User: The target is Cys-tRNA(Pro)/Cys-tRNA(Cys) deacylase from Campylobacter.

Target sequence: MSHKTNAARFLDELGINYELKSYKVDPERIDAVHIAEDAGLDITQVYKTIVCKADNEFVVACLQGDLSLNLKELAKIAGAKRCELIAIKDLPKITGYIRGGCSPLAMKRKFRTFIDNKALLNDKIYISAGIRGLQIFLSSKDLAKATDALFCDISQA

Starting nanobody: EVQLVESGGGLVQPGGSLRLSCAASGFTFGISVVGWFRQAPGQEREFVALIRWSDGGNDYSDSARGRFTISRDNAKNTVYLQMNSLKPEDTGVYFCAAVVVSPYSSYRARAYWGQGTQVTVSS

Folding the sequences together gives this model.
């Protein structure tokens, strides 16, 4: 019997529909681009979760896996002077997740969450289910509802 | 208020080309992204191509990459989809969609959809 992840259980509690997609984990290739390749997914639907420190506040950004986060724009939207990526070693204690398995759902604490505007034009997107080897496929608007997120222009090539 | 009007659809033979246009009007806000989507009868609407307004970066679905080109004309507030090497599988209604951002609140973005233009690829 498989156990649901905390992220999936969180969606169940909210009555949000989603699908699960499993894939083989390559521990040397855990970024969103390689996950899309290994799972046979369209990279334009695969979203990565990045945690940043905006001045004294941790914030969460969700954007297409092969795009870069525009840190200057994220800082502006968050009302911060400076925004930078957190150290990967700090990810588990801040969020409860590890790299390659970081979900925007069911983090240890509630953080302001920003979803790239491009997601508004996708009916559904893939995000981490909170463990390596499992993706959640759900409506981008439902993700925003579940995370109390704002849609923003935060990606760049 | 905000209107997106597609044009350039029609009937074309396999291997042919069409150029779709999406003219945007009725907004005083900034455009964030513009995309093309298509829908065949009885199927879900699917992504075709997208252009990001801030840096002109673009994306394509796997089926469009290499055959279709998205571009924009900022002076005309118009986005184009050049479709080459058309196949019967490309048949459907093509919709333009745009995310528009309020000048007073960057996080109050909204998506707008055009009414669609028919593309039919048939011998």

Every effect on binding here is judged from a predicted interface, so structures and outcomes alike are computed, not measured.

Numbering sequentially along each chain, what happens if the binder's Gly35 goes to Leu and Ser54 to Ile?

Expert: The variant scores below the starting design, which remains the baseline. Gly35 in CDR1 grazes target Leu121, while Ser54 in CDR2 has no consistent partner. With both changed, the binder cannot be placed reliably, and neither change can be blamed alone.

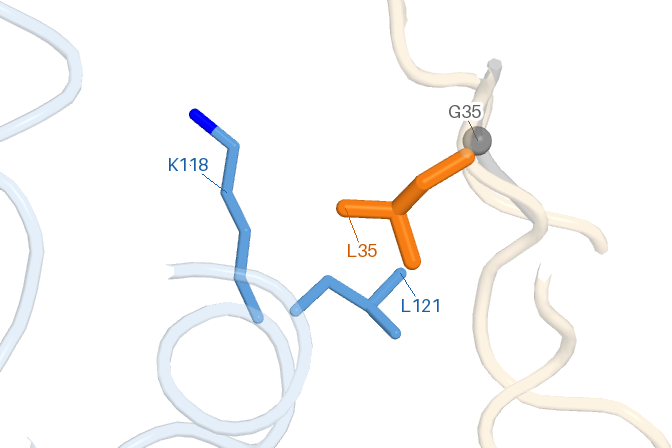
Gly35 to Leu is overlaid on the baseline pose near target Lys118 and Leu121, with the old residue gray, the new one orange and the target's residues blue. Dashes in these pictures mark polar contacts in a single prediction; the description keeps to bonds found in a majority of the models.

User: What about Ser54 to Arg?

Expert: The modelled interaction gets stronger. Where serine has no lasting contact, arginine forms a salt bridge with target Asp153 and a hydrogen bond to the backbone of target Ser155. Its length and positive charge appear to suit this loop. Arg54 joins the baseline.

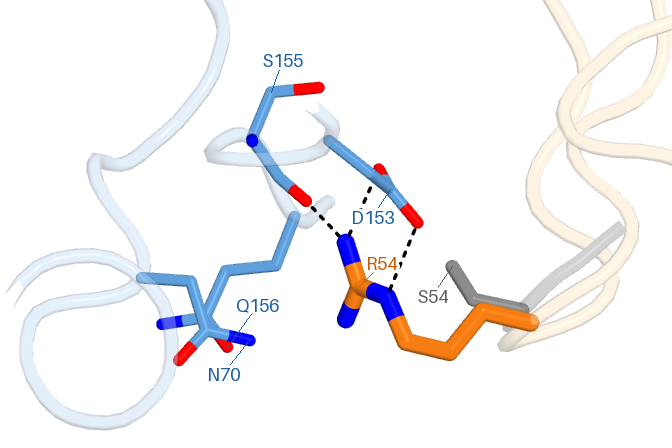
Ser54 to Arg is shown with target Asp153 and Ser155.

User: And Val99 to His?

Expert: By the model, this variant is far less likely to bind. Val99 in CDR3 rests against target Asn117, Leu120 and Leu121, a largely nonpolar helical patch. Histidine leaves the pose uncertain, probably because its larger, polar ring fits poorly there.

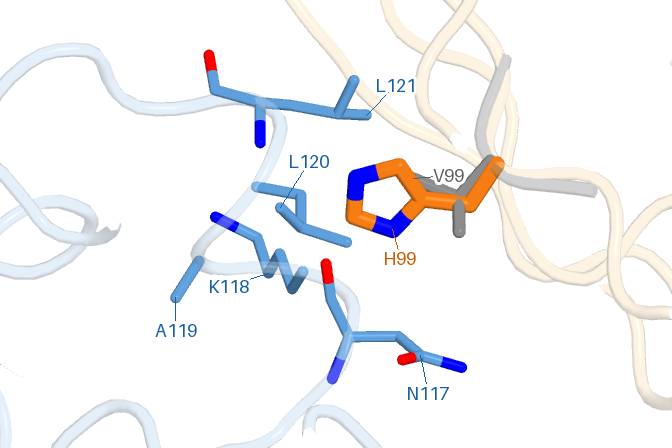
Val99 to His is overlaid on the baseline pose beside target Asn117, Leu120 and Leu121.

User: How does Arg54 to His fare?

Expert: It scores below the baseline. Histidine only brushes target Asp153 and Ser155, giving up arginine's salt bridge and hydrogen bond, presumably because it is shorter and mostly uncharged. Binder Ser32 gains a hydrogen bond to Asp153, which apparently does not compensate.

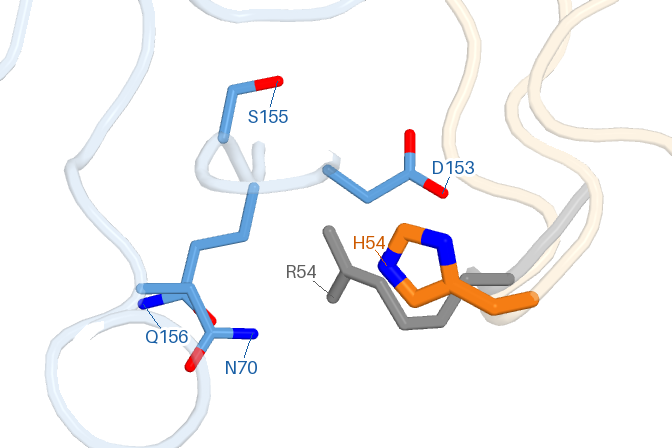
Arg54 to His is shown with target Asp153 and Ser155.

User: What if Val33 goes to Ala and Ala98 to Val?

Expert: The modelled interface deteriorates sharply. In the baseline, Val33 in CDR1 leans on target Leu121 and Ala98 in CDR3 just reaches it. The variant has no dependable pose. Shrinking one side chain and enlarging the other may spoil the fit around that leucine, but their effects cannot be separated.

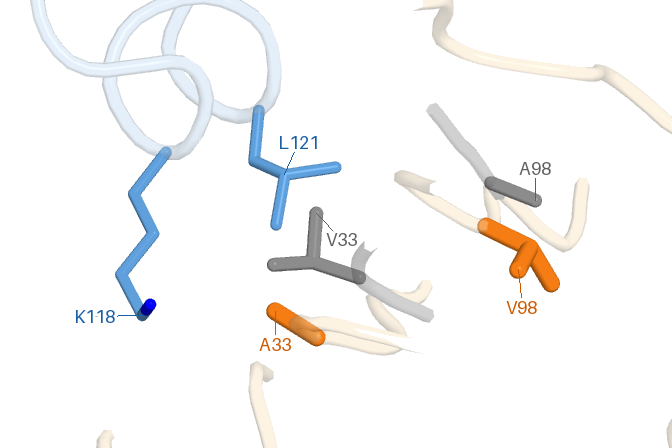
Val33 to Ala and Ala98 to Val appear with target Lys118 and Leu121.

User: What does Arg54 to Lys do?

Expert: The modelled interaction gets weaker. Lysine trades the bonds to target Asp153 and Ser155 for a salt bridge with target Glu73, close to the like charge of target Lys76. Binder Asp59 also loses its hydrogen bond to target Gln64. Positive charge alone seems insufficient here.

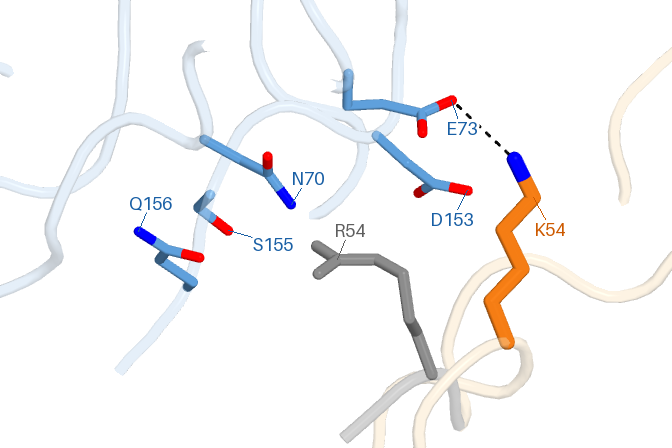
Arg54 to Lys is shown with target Glu73, Asp153 and Ser155.

User: And Gly35 to Ile?

Expert: This is predicted to be very damaging. Glycine's light touch on target Leu121 gives way to a complex that cannot be modelled with confidence. Together with the earlier leucine variant, this suggests little room for bulk at position 35.

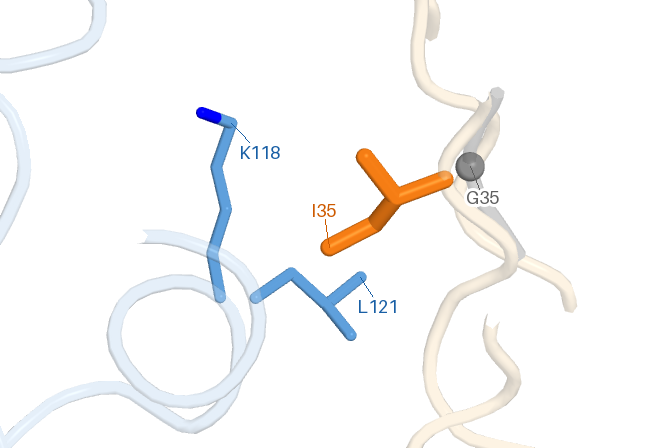
Gly35 to Ile is overlaid on the baseline pose near target Lys118 and Leu121.

User: How about Gly35 to Ser with Arg52 to Ile?

Expert: The pair scores below the baseline. Serine, like glycine, skims target Leu121. Ile52 in CDR2 keeps arginine's contact with target Gln156 and adds target Lys118. Meanwhile, binder Val33 shifts from Leu121 to Lys118, and binder Arg54 gains a salt bridge with target Glu73 but loses its bond to the target Ser155 backbone. That rearrangement may be the cost, and either change could cause it.

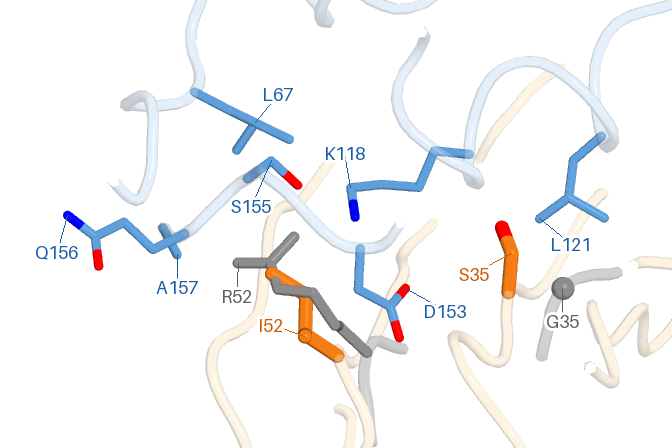
Gly35 to Ser and Arg52 to Ile appear with target Lys118, Leu121 and Gln156.

User: What about Val33 to Trp with Val99 to Gln?

Expert: Binding becomes much less likely, by the model. Both valines touch target Leu121, and Val99 also meets target Asn117 and Leu120. No reliable pose emerges after the changes. Bulk at 33, polarity at 99 or both could be responsible.

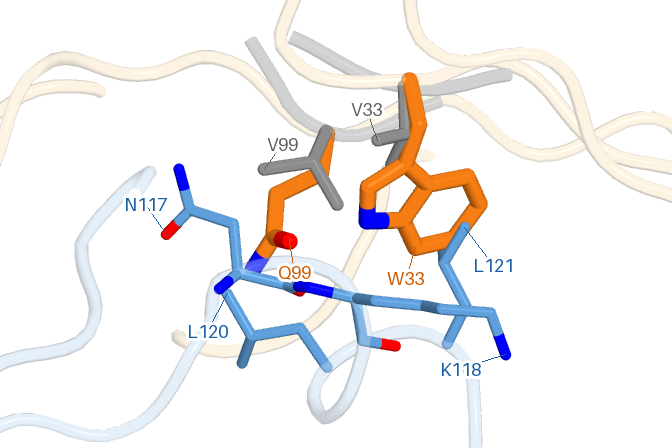
Val33 to Trp and Val99 to Gln are overlaid on the baseline pose by target Asn117, Leu120 and Leu121.

User: And Val33 to Tyr?

Expert: The modelled interface improves. Tyrosine gives up valine's contact with target Leu121, but lies against target Asn117 and Lys118 and hydrogen bonds to target Asp116 and Ser155. A ring tipped with a hydroxyl seems to suit this polar edge of the patch. Binder Arg54 also settles against target Glu73. Tyr33 is carried forward.

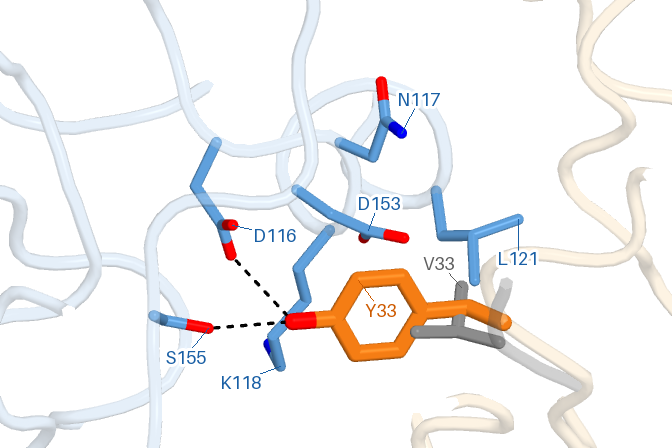
Val33 to Tyr is shown with target Asp116, Asn117, Lys118 and Ser155.

User: What happens with Ser32 to Asp?

Expert: It scores far below the baseline. Aspartate keeps this CDR1 position's hydrogen bond to target Asn117, but loses serine's packing there and brings a negative charge near target Asp153. Repulsion is a plausible cause, despite a new salt bridge from binder Arg52 to Asp153.

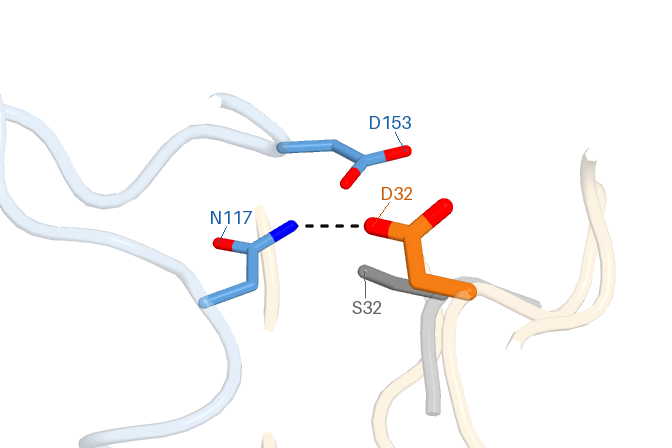
Ser32 to Asp is shown with target Asn117 and Asp153.

User: And Ser32 to Met?

Expert: The modelled interaction gets much weaker, and the binder has no trustworthy placement. Methionine is longer and lacks a hydroxyl to offer target Asn117. Both replacements suggest that this position prefers something small, polar and uncharged.

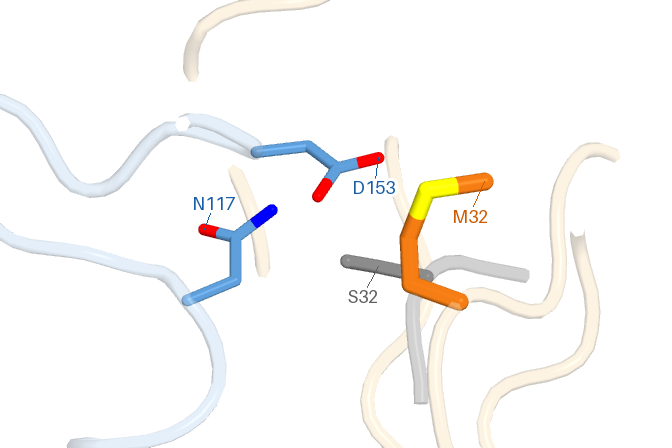
Ser32 to Met is shown with target Asn117 and Asp153.

User: How do Tyr33 to Ile and Arg54 to Lys fare together?

Expert: They are predicted to be damaging. Isoleucine stays against target Asn117 and Lys118 without tyrosine's hydrogen bonds. Lysine loses the bond to the target Ser155 backbone and hardly reaches target Glu73. Binder Trp113 gains contact with target Leu121, but other losses include the salt bridge from binder Arg45 to target Asp123.

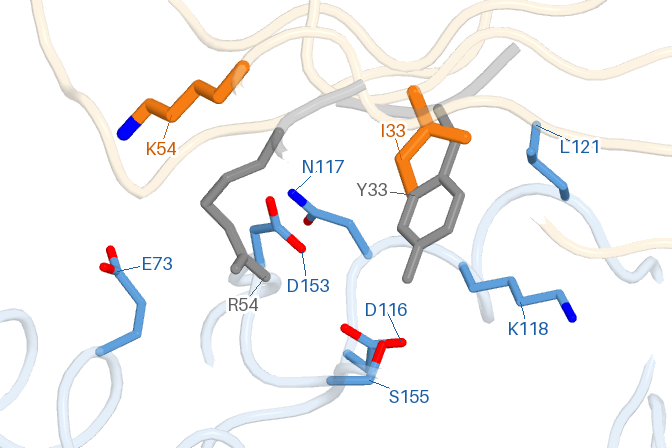
Tyr33 to Ile and Arg54 to Lys appear with target Glu73, Asn117, Lys118 and Ser155.

User: What about Tyr33 to Ile alone?

Expert: That scores above the baseline. The hydrogen bonds to target Asp116 and Ser155 go, but isoleucine nestles against target Asn117, Lys118 and Leu121. In the binder's framework, Phe47 gains contact with Lys118 and Trp113 with Leu121. Nonpolar packing seems to outweigh the lost bonds, and the comparison points to Lys54 as the previous variant's liability. Ile33 enters the baseline.

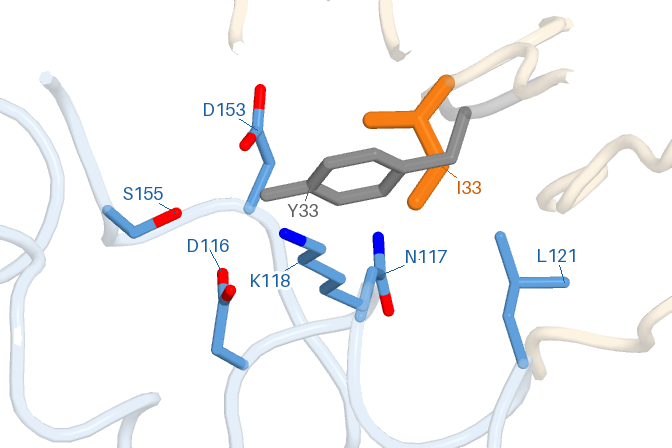
Tyr33 to Ile is shown with target Asn117, Lys118 and Leu121.

User: And Arg54 to Asp with Ala111 to Leu?

Expert: The modelled interface deteriorates greatly, leaving the pose unresolved. In the baseline, Arg54 engages target Glu73, Asp153 and Ser155, and Ala111 in CDR3 sits against target Leu120. Aspartate may repel the two acidic residues, and leucine may crowd Leu120, but neither effect is isolated.

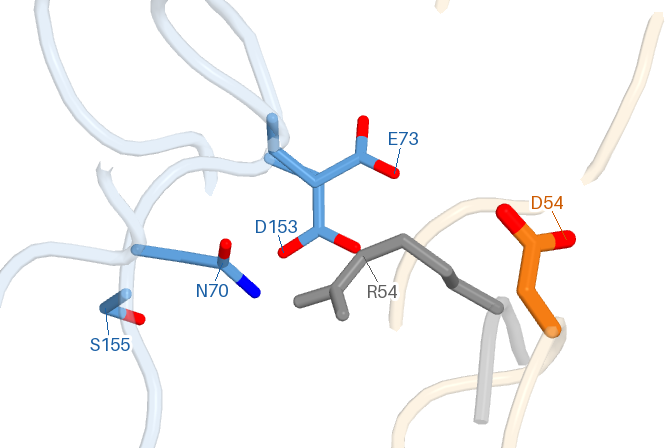
Arg54 to Asp is overlaid on the baseline pose near target Glu73, Asp153 and Ser155.

User: What about Tyr104 to Arg with Ser106 to Arg?

Expert: This CDR3 pair is predicted to be advantageous. Position 104 has no persistent target contact before or after. Ser106 grazes target Leu150, whereas Arg106 lies along target Lys145, and binder Tyr107 gains contact with target Lys141. The added packing may help, though the contacts do not explain why more positive charge suits a spot beside lysines. Both changes are kept.

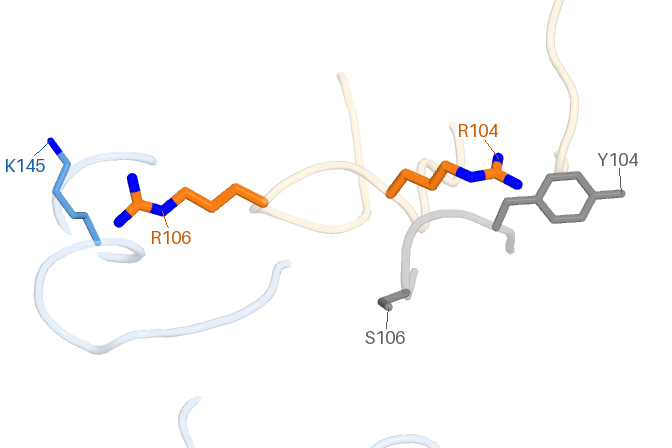
Tyr104 to Arg and Ser106 to Arg appear with target Lys145, with the previous binder overlaid on the new pose.

User: And Arg52 to Tyr with Arg110 to Glu?

Expert: By the model, this variant is more likely to bind. Tyr52 keeps a hydrogen bond to target Ser155 and contact with target Gln156, exchanging arginine's bond to the Ser155 backbone for packing on that residue. In CDR3, Arg110 only brushes target Leu120, while Glu110 forms a salt bridge with target Lys141. Binder Tyr107 gains contact with target Lys145, although binder Asp59 loses its salt bridge to target Lys118. Either change could supply the benefit, and both join the baseline.

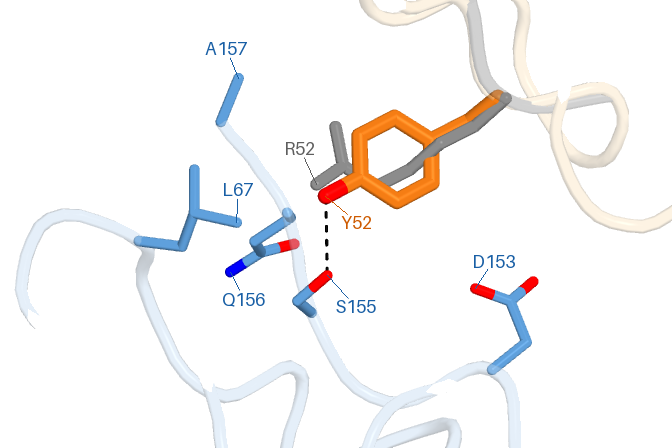
Arg52 to Tyr is shown with target Ser155 and Gln156.

User: What does Ile33 to Trp do?

Expert: The variant scores far below the baseline. Isoleucine fits against target Asn117 and Lys118, but tryptophan yields no convincing pose. Since tyrosine is accommodated earlier, the likely problem is the size and shape of the double ring.

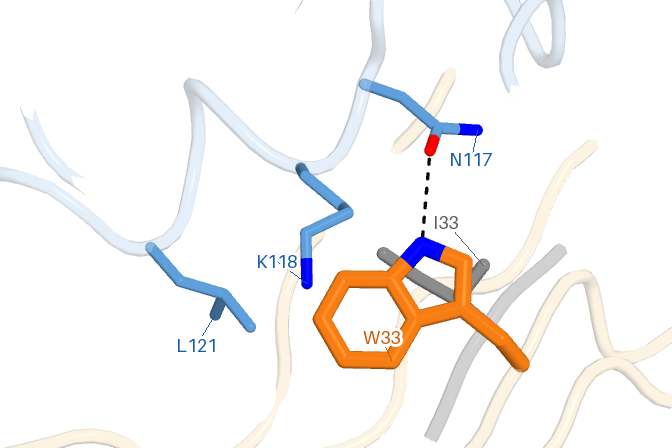
Ile33 to Trp is shown with target Asn117, Lys118 and Leu121.

User: Which design is best overall?

Expert: It combines Val33 to Ile, Arg52 to Tyr, Ser54 to Arg, Tyr104 to Arg, Ser106 to Arg and Arg110 to Glu. It scores far above the start, and its interface is predicted with confidence.

Its sequence is: EVQLVESGGGLVQPGGSLRLSCAASGFTFGISIVGWFRQAPGQEREFVALIYWRDGGNDYSDSARGRFTISRDNAKNTVYLQMNSLKPEDTGVYFCAAVVVSPRSRYRAEAYWGQGTQVTVSS

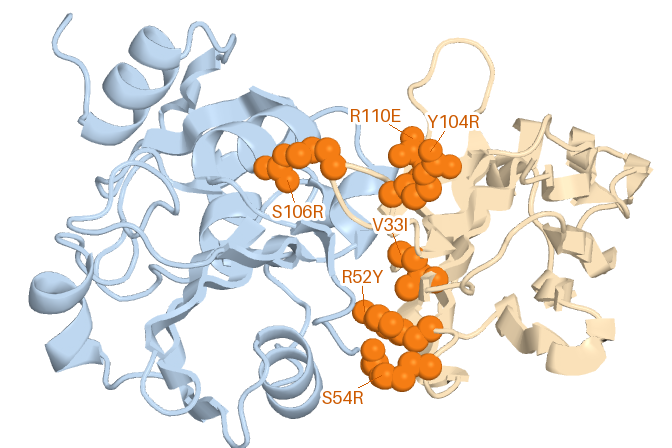
The whole complex has the target in pale blue and the binder in pale orange, with side chains that differ from the start as orange spheres.

User: What does this target want from a binder?

Expert: The predictions favor a snug nonpolar cover for the target helix bearing Asn117, Lys118, Leu120 and Leu121. The binder supplies it through Ile33 and Val99, supported by Phe37, Phe47, Leu50, Ala97, Ala111 and Trp113.

Around that core, they favor a small Ser32 bonding to target Asn117, and Arg54 reaching target Asp153 and the Ser155 backbone. The best design also sets Tyr52 against target Ser155 and Gln156, and Tyr107 along target Lys141, Ala144, Lys145 and Phe151. It pairs Arg106 with target Asp148 and Glu110 with target Lys141, though the individual worth of these four binder residues is untested.

The predictions argue against bulk at binder position 35, tryptophan at 33, larger polar residues at 99, aspartate or methionine at 32, and replacing Arg54, even with lysine.